# Side-chain substitutions in a nanobody designed against an LprI family protein

The target is a lysozyme inhibitor of the LprI family from Enterobacterales, possibly a single domain of it. All structures and binding effects described here are computational predictions, not measurements.

Target sequence: MKKILVFLLVMSPAAYVSASECGDAMTQSAMNECVLKEYKASDKTLNQTYREVFKHTEGDQRKLLKAAQNAWIGYRDSDCKFQSYRSGEGAVRPMNMALCLKEKTIQRTTELKKMLDCPEGDVSCPI

Starting nanobody: QVQLVESGGGLVQAGGSLRLSCAASGFTISGARAYWYRQAPGKEREWVAAISASGTKTRYADSVKGRFTISRDNAKNTVYLQMNSLKPEDTAVYYCNVLKQVRRHYYRDYWGQGTQVTVSA

The predicted pose of the binder on its target:
């Protein structure tokens, strides 16, 4: 008889470690490329999530959503420039910039996703 | 004070060997990646070798593969470059570089002042 349950538990830790990290990138150039790629993927997910939230708005609320997202983009970009200021002029600065952008983008995506999970009729939810 | 100090450079005949050391003070290299770079006269600084934080993964530039070995001793807070079968084209200032994550989503790099290696024909 098949003992599949034990093997499934073993696979989970390995997939977790290999799926989300730039650990195999050994040069600064390879790390920069890897982190930039991860940021771009997080930005794509944000835009997809934003479009879903946008579909649930109309009229003045839609204008407010767009204004909020544009202000957040400005904040993200400016704050990440501020946060990476002391990285100097070397190749580490773009990596720290991309790491900062990725983290903020994931956080914003989580905020937007929570709006999509609101129960219908909950007047405390924005959409 | 936070610093990296290279040592072990000097003049050596072609075919000889040198071992460079890079000692860190004011921070630990445990959990950090380390690199060696070199810069020959009139050339841009080039990457030579890399070692992972654990010491289990290493990488080398093609020009030094098989002749150079990067290693680390976290207990001594030191990175090494063993250079064998030295050639005149290995003549350069060698720099130690450590890339350390100092907080979530933020890395700081540290550079030594460099040590001169001169390989005579």
């Amino acid at each position: 008889m098949k003992k599949i349950l034990v093997f499934l538990l073993v696979m989970s830790p390995a997939a977790y470690v290999s799926a989300s990290e730039c650990g195999d990138a050994m040069t600064q150039s390879a790390m920069n490329e890897c982190v930039l790629k991860e940021y771009k993927a997080s930005d794509k997910t944000l835009n997809q999530t934003y479009r879903e939230v946008f579909k649930h708005t109309e009229g003045d609320q839609r204008k407010l959503l767009k204004a909020a997202q544009n202000a957040w983009i400005g904040y993200r970009d400016s704050d990440c420039k501020f946060q990476s200021y002391r990285s100097g002029e070397g190749a580490v600065r773009p990596m720290n910039m991309a790491l900062c952008l990725k983290e903020k983008t994931i956080q914003r995506t989580t905020e937007l996703k929570k709006m999509l999970d609101c129960p219908e009729g909950d007047v405390s939810c924005p959409i | 004070q936070v610093q990296l100090v290279e040592s072990g450079g000097g003049l050596v005949q072609a075919g000889g060997s040198l071992r460079l050391s890079c000692a860190a003070s004011g921070f630990t290299i445990s959990g950090a990646r380390a690199y060696w770079y070199r810069q020959a006269p009139g050339k841009e600084r080039e990457w030579v070798a890399a070692i992972s934080a654990s010491g289990t993964k290493t990488r080398y530039a093609d020009s030094v593969k098989g002749r150079f070995t990067i290693s680390r001793d976290n207990a001594k807070n030191t990175v090494y470059l063993q250079m064998n079968s030295l050639k005149p084209e290995d003549t350069a200032v060698y720099y130690c570089n450590v890339l350390k994550q100092v907080r979530r989503h933020y890395y700081r790099d540290y550079w030594g002042q460099g040590t001169q290696v001169t390989v005579s024909a």

Each chain is numbered sequentially, without an antibody numbering scheme. The nanobody's CDR1, CDR2 and framework Trp47 gather around the target loop from Gly23 to Thr27. CDR3 lies along the target's helical residues Val92, Met95, Asn96, Leu99 and Glu103 and reaches its loop residue Ser87. Each mutant is built on and compared with the working design, the best so far. Substitutions always refer to the nanobody.

## CDR1 and the flanks of CDR3

R104P+D109S changes two CDR3 residues: Arg104, which grazes target Glu103, and Asp109, which rests on target Val92. The pair is predicted to be neutral and is not kept. Pro104 makes no lasting contact, Ser109 still meets Val92, and nanobody Arg33 gains a hydrogen bond to the target's Ala25 backbone. Neither original charge appears essential.

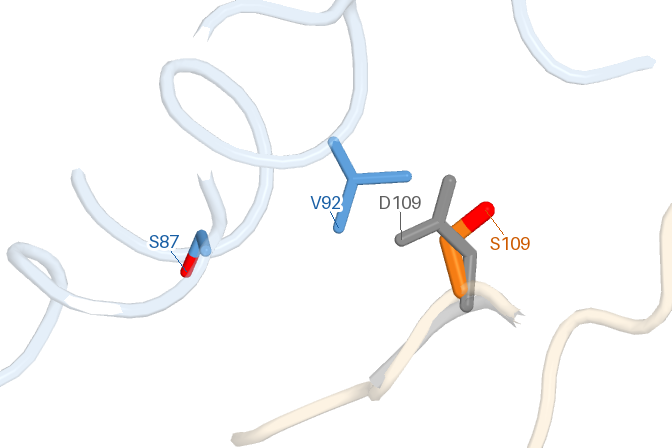
D109S beside target Ser87 and Val92, with the old side chain gray, the new one orange and target residues blue. Dashes in these pictures mark polar contacts in a single prediction; the text follows the consensus of the predictions, so the two can differ.

R33Y+D109S combines the same serine with a change at CDR1 Arg33, which hydrogen-bonds to the backbone of target Gly23 and packs against Met31. The predicted effect is neutral, leaving the starting design in place. Tyrosine reproduces both contacts, suggesting that its hydroxyl and ring can stand in for arginine's polar tip and aliphatic stem.

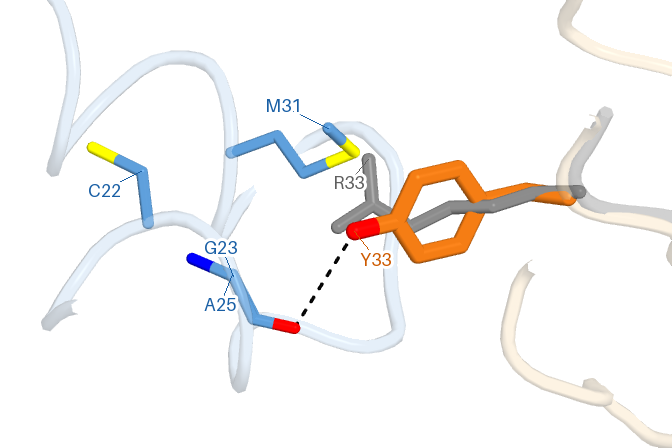
R33Y with target Cys22, Gly23, Ala25 and Met31.

R33Y+R104P+H105N+D109S pools these substitutions with one at His105, which lies against target Leu99 and Glu103. This mutant is predicted to be beneficial and becomes the working design. Asn105 keeps both contacts and adds a hydrogen bond to Glu103. Tyr33 bonds to and packs on target Gly23, while nanobody Tyr35 gains contact with target Thr27. An amide donor facing a carboxylate plausibly explains the gain, although H105N is never tested alone.

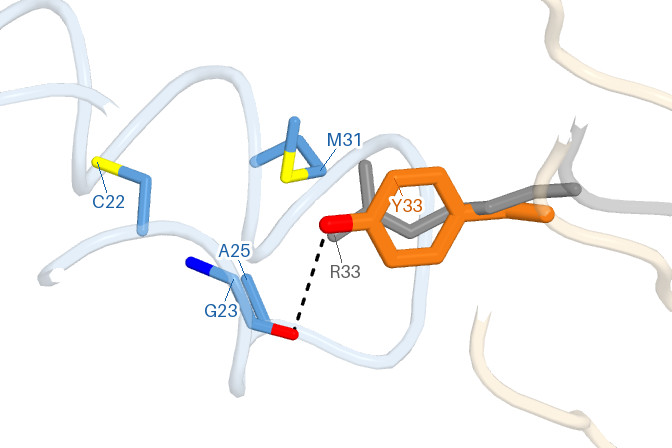
R33Y in this mutant, shown with target Cys22, Gly23, Ala25 and Met31.

## CDR3 at target Ser87 and Asn96

In I51V+Y106L, the outgoing CDR2 Ile51 only brushes target Met26, whereas Tyr106 hydrogen-bonds to both the side chain and backbone of target Ser87 and packs on Ser87 and Asn96. The mutant is predicted to be deleterious. Val51 has no persistent contact, and Leu106 retains only Asn96. The likely cost is the lost Ser87 bonds, which a hydrocarbon side chain cannot make.

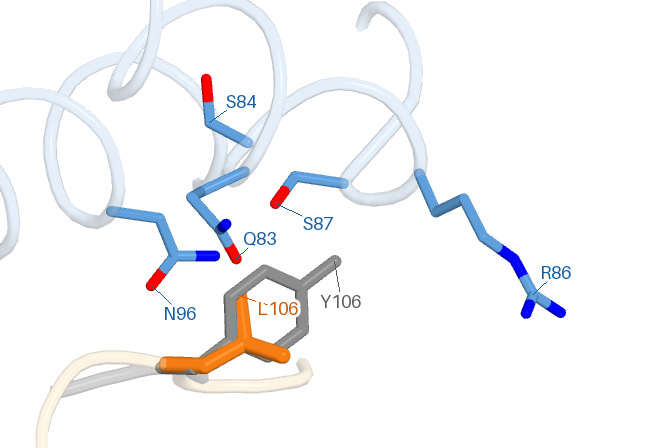
Y106L with target Gln83, Ser84, Arg86, Ser87 and Asn96.

I51M+Y106S replaces the same two residues, one at the margin of target Met26 and one bridging Ser87 and Asn96. The prediction is strongly deleterious. Met51 remains marginal, and Ser106 scarcely reaches Asn96. A hydroxyl seems insufficient without the ring that positions it and supplies packing.

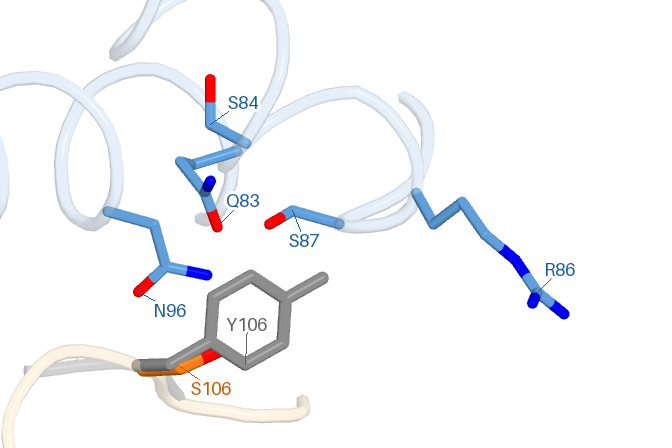
Y106S with target Gln83, Ser84, Arg86, Ser87 and Asn96.

Y33N+S52I+L99A+Y106W alters Tyr106 together with Tyr33 (on target Gly23), Ser52 (on target Met26) and the nanobody's own Leu99 (on target Gln28 and Met95). It is predicted to be strongly deleterious. No reliable binding pose emerges, so the damage cannot be traced to one substitution.

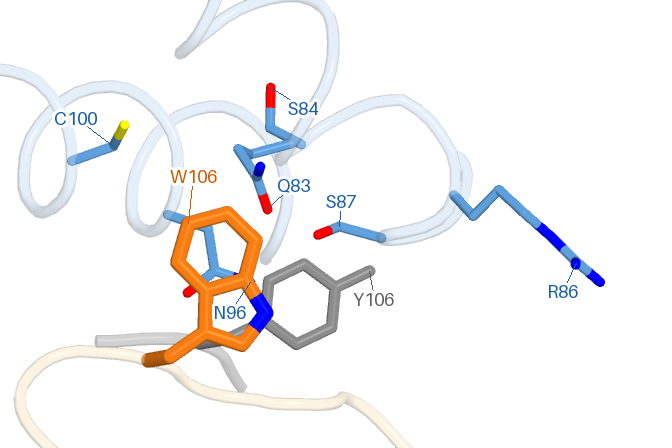
Y106W with target Gln83, Ser84, Arg86, Ser87, Asn96 and Cys100.

## CDR2 at target Met26

A50W+R103S replaces Ala50, which packs against target Met26, and CDR3 Arg103, which skims target Gln83. A deleterious effect is predicted. Ser103 loses touch with the target. Trp50 contacts Asp24 and Met26, but nanobody Tyr35 loses Met26 and Trp47 loses Thr27. The bulky indole probably crowds the target loop away from these neighbors.

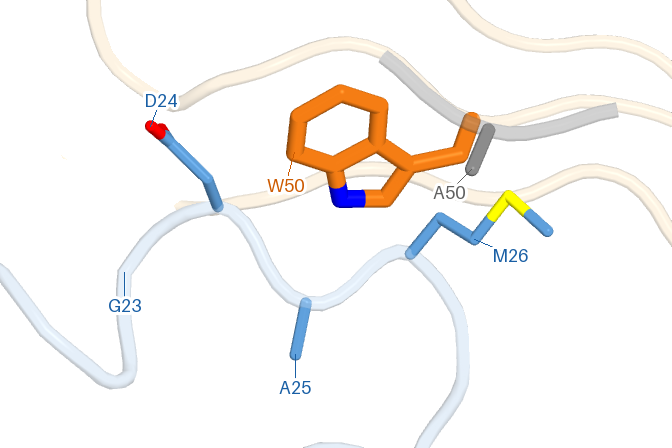
A50W with target Gly23, Asp24, Ala25 and Met26.

## Aromatic positions in CDR1 and CDR3

Y33A+Y35F+Y106W+Y107T changes four tyrosines. On the target, Tyr33 contacts Gly23, Tyr35 contacts Met26 and Thr27, and Tyr106 holds Ser87. Tyr107 covers Met95 and Leu99 while its backbone hydrogen-bonds to Asn96. The combination is predicted to be strongly deleterious, with no dependable pose. Losing rings and hydroxyls on both sides of the interface may simply remove too much.

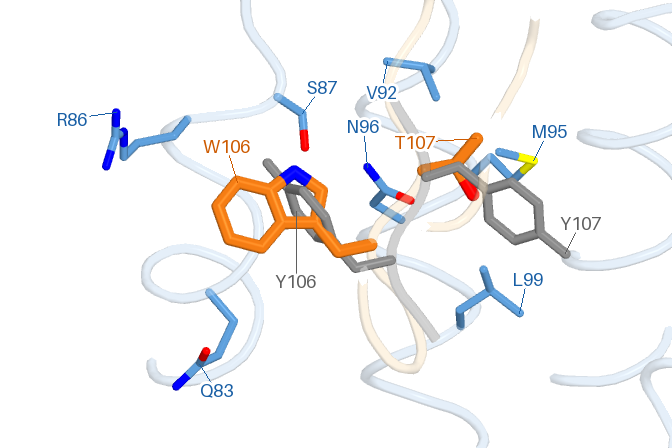
Y107T and Y106W, overlaid on the earlier design's pose, with target Gln83, Arg86, Ser87, Val92, Met95, Asn96 and Leu99.

Y35K+Y106L+Y107H+S109G revisits three of those tyrosines and also changes Ser109, which lies on target Val92. The predicted outcome is strongly deleterious, and the complex cannot be modelled with confidence. Placing a charge by target Met26 and a more polar ring by Met95 could compound the loss of the Ser87 bonds.

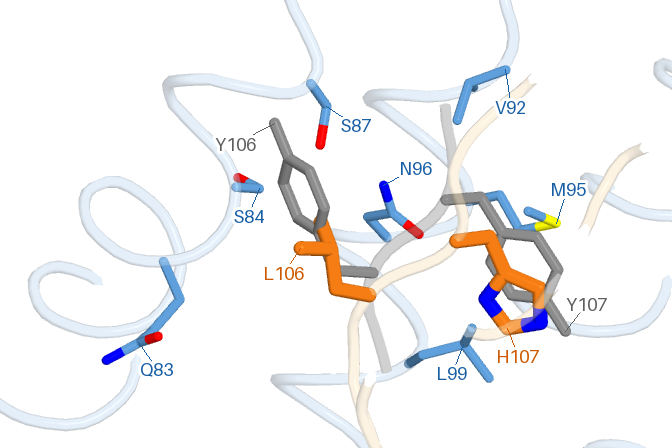
Y107H and Y106L with target Gln83, Ser84, Ser87, Val92, Met95, Asn96 and Leu99.

S52N+T56D+K57L+Y107W involves Ser52 on target Met26, Thr56 with no regular partner, Lys57 in a salt bridge with target Asp24, and Tyr107 on target Met95 and Leu99. This set is predicted to be neutral and is not adopted. Asn52 and Leu57 pack on Met26, Asp56 stays free, and nanobody Tyr35 gains a bond to the Met26 backbone. Trp107 gives up Leu99 but keeps Met95 and the Asn96 bond. The salt bridge thus looks dispensable, though the new contacts may offset its loss.

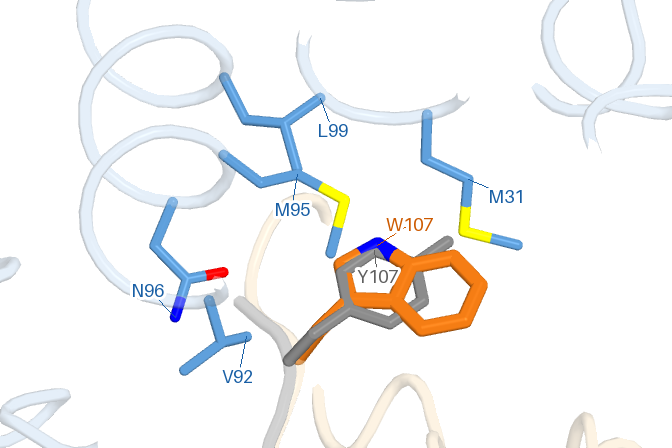
Y107W with target Met31, Val92, Met95, Asn96 and Leu99.

## Polar contacts at target Gly23 and Glu103

Y33F+P104R+N105H+S109D removes the Tyr33 hydroxyl near target Gly23 and restores the original CDR3, replacing the non-contacting Pro104, Asn105 (bonded to target Glu103) and Ser109 (on target Val92). The result is predicted to be deleterious. Phe33 packs on target Gly23 and Met31 without a hydrogen bond. Arg104 finds no partner, Asp109 keeps Val92, and His105 packs without bonding to Glu103. Either missing bond could contribute.

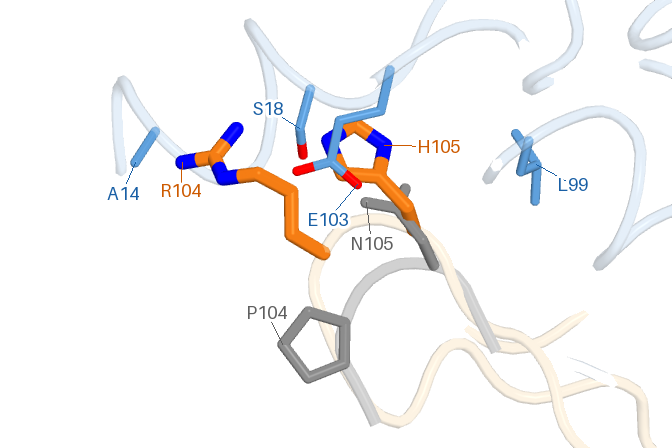
N105H and P104R with target Ala14, Ser18, Leu99 and Glu103.

Y33F+Y35H changes only the CDR1 tyrosines, which contact target Gly23, Met26 and Thr27. Its predicted effect is neutral, and the working design stands. Phe33 settles on target Met26 and Met31, while His35 bonds to the Met26 backbone and keeps Thr27. The Gly23 bond appears replaceable, which points toward the CDR3 reversions as the preceding mutant's weakness.

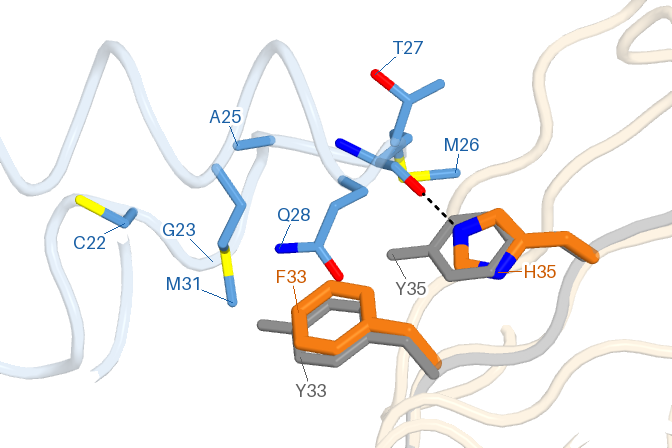
Y33F and Y35H with target Cys22, Gly23, Ala25, Met26, Thr27, Gln28 and Met31.

N105R+S109Y replaces Asn105, on target Leu99 and Glu103, and Ser109, on target Val92. It is predicted to be strongly deleterious and yields no credible pose. Although arginine could in principle pair with Glu103, one or both larger side chains may not fit against the helix.

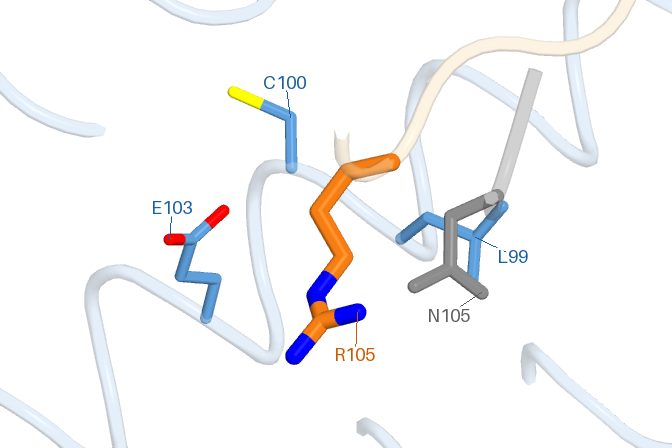
N105R with target Leu99, Cys100 and Glu103.

## CDR2 and the interface rim

A53P+T56D changes two CDR2 residues that lack stable target contacts. The pair is predicted to be beneficial and is carried forward. Neither new residue engages the target, but nanobody Tyr35 gains a hydrogen bond to the target's Met26 backbone. Direct contacts do not explain the improvement; proline may stiffen the loop favorably.

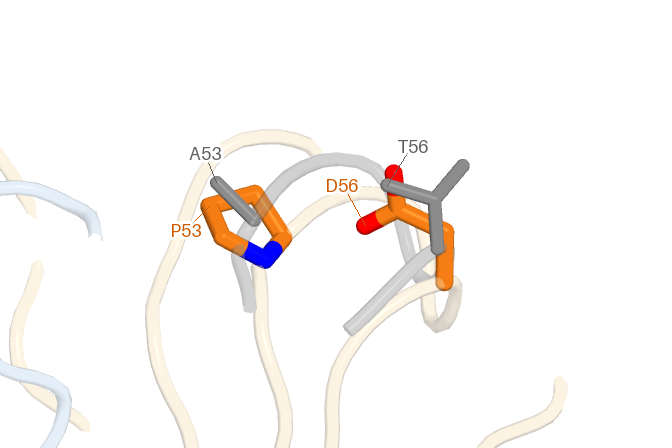
A53P and T56D, with no target residue near enough to draw.

K57R+R108E replaces Lys57, which pairs with target Asp24 and packs on Met26, and Arg108, which has no consistent partner. A beneficial effect is predicted, and both substitutions enter the working design. Arg57 keeps Met26 but trades the salt bridge for a hydrogen bond to the target's Gly23 backbone. Glu108 remains free, while nanobody Arg103 now bonds to the backbone of target Gln83. The new bonds may account for the gain, but the two substitutions cannot be separated.

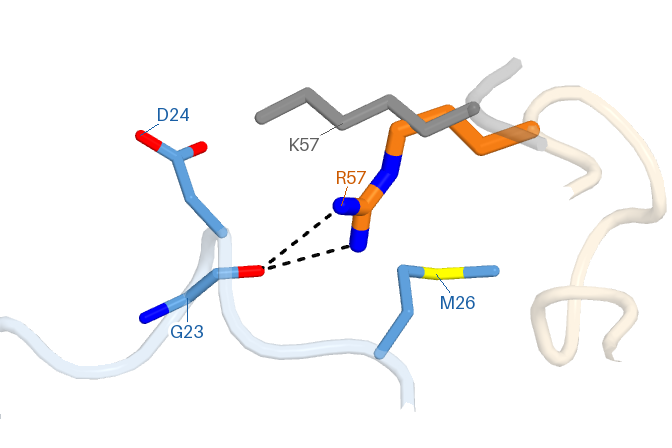
K57R with target Gly23, Asp24 and Met26.

Y35G+A50S+R57I+Y107F alters three residues surrounding target Met26, including the backbone-bonding Tyr35 and Arg57, plus Tyr107 on target Met95 and Leu99. The mutant is predicted to be deleterious and is set aside. Gly35 loses contact, and Ile57 only grazes target Asp24 and Met26. Ser50 adds a bond to the Met26 backbone, and Phe107 preserves the tyrosine's contacts, so the loss probably arises at positions 35 and 57.

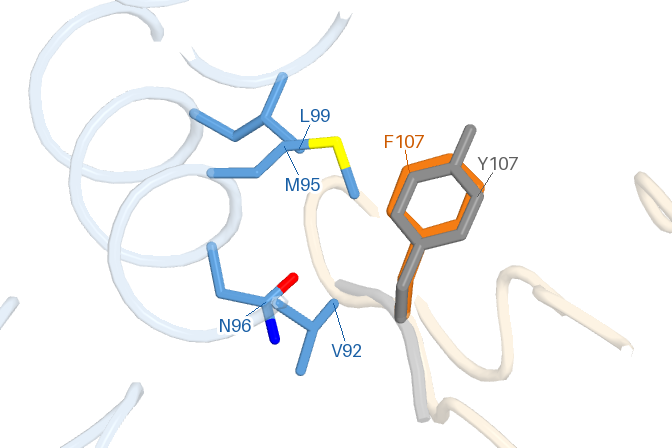
Y107F with target Val92, Met95, Asn96 and Leu99.

## The resulting interface

The best design carries R33Y+A53P+T56D+K57R+R104P+H105N+R108E+D109S. It is predicted to be strongly beneficial relative to the start, and its interface is modelled with confidence.

Final nanobody: QVQLVESGGGLVQAGGSLRLSCAASGFTISGAYAYWYRQAPGKEREWVAAISPSGDRTRYADSVKGRFTISRDNAKNTVYLQMNSLKPEDTAVYYCNVLKQVRPNYYESYWGQGTQVTVSA

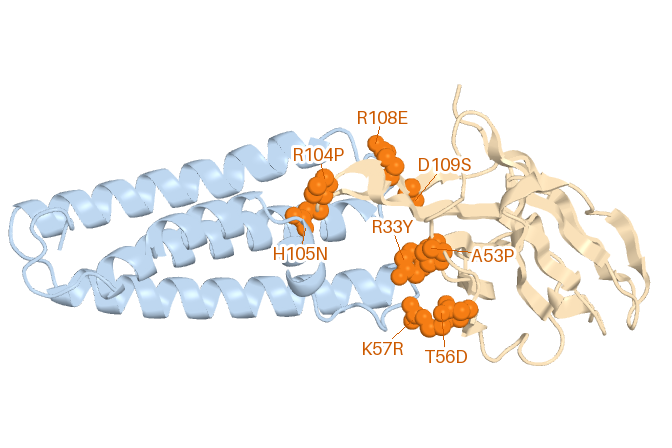
The final complex, with the target pale blue, the nanobody pale orange and side chains that differ from the start as orange spheres.

The predictions favor a binder that grips two patches. At the first, target Met26 is enclosed by nanobody Tyr33, Tyr35, Ala50, Ser52, Arg57 and Arg59, with Trp47 on target Thr27. This patch suits an aromatic at 33, a hydrogen-bonding ring at 35, a small residue at 50 and arginine at 57. Bonding to the target loop's backbone appears more useful than pairing with its Asp24.

At the second patch, the predictions favor tyrosine at 106 to reach target Ser87, an aromatic at 107 over target Met95, asparagine at 105 facing target Glu103, and a compact residue at 109 against target Val92. Nanobody Leu99 adds hydrophobic packing on target Met31, Val92 and Met95. The changes to avoid, all inferred from combined substitutions, are replacing Tyr106, stripping the ring from 35 or 107, and adding bulk at 50, 105 or 109.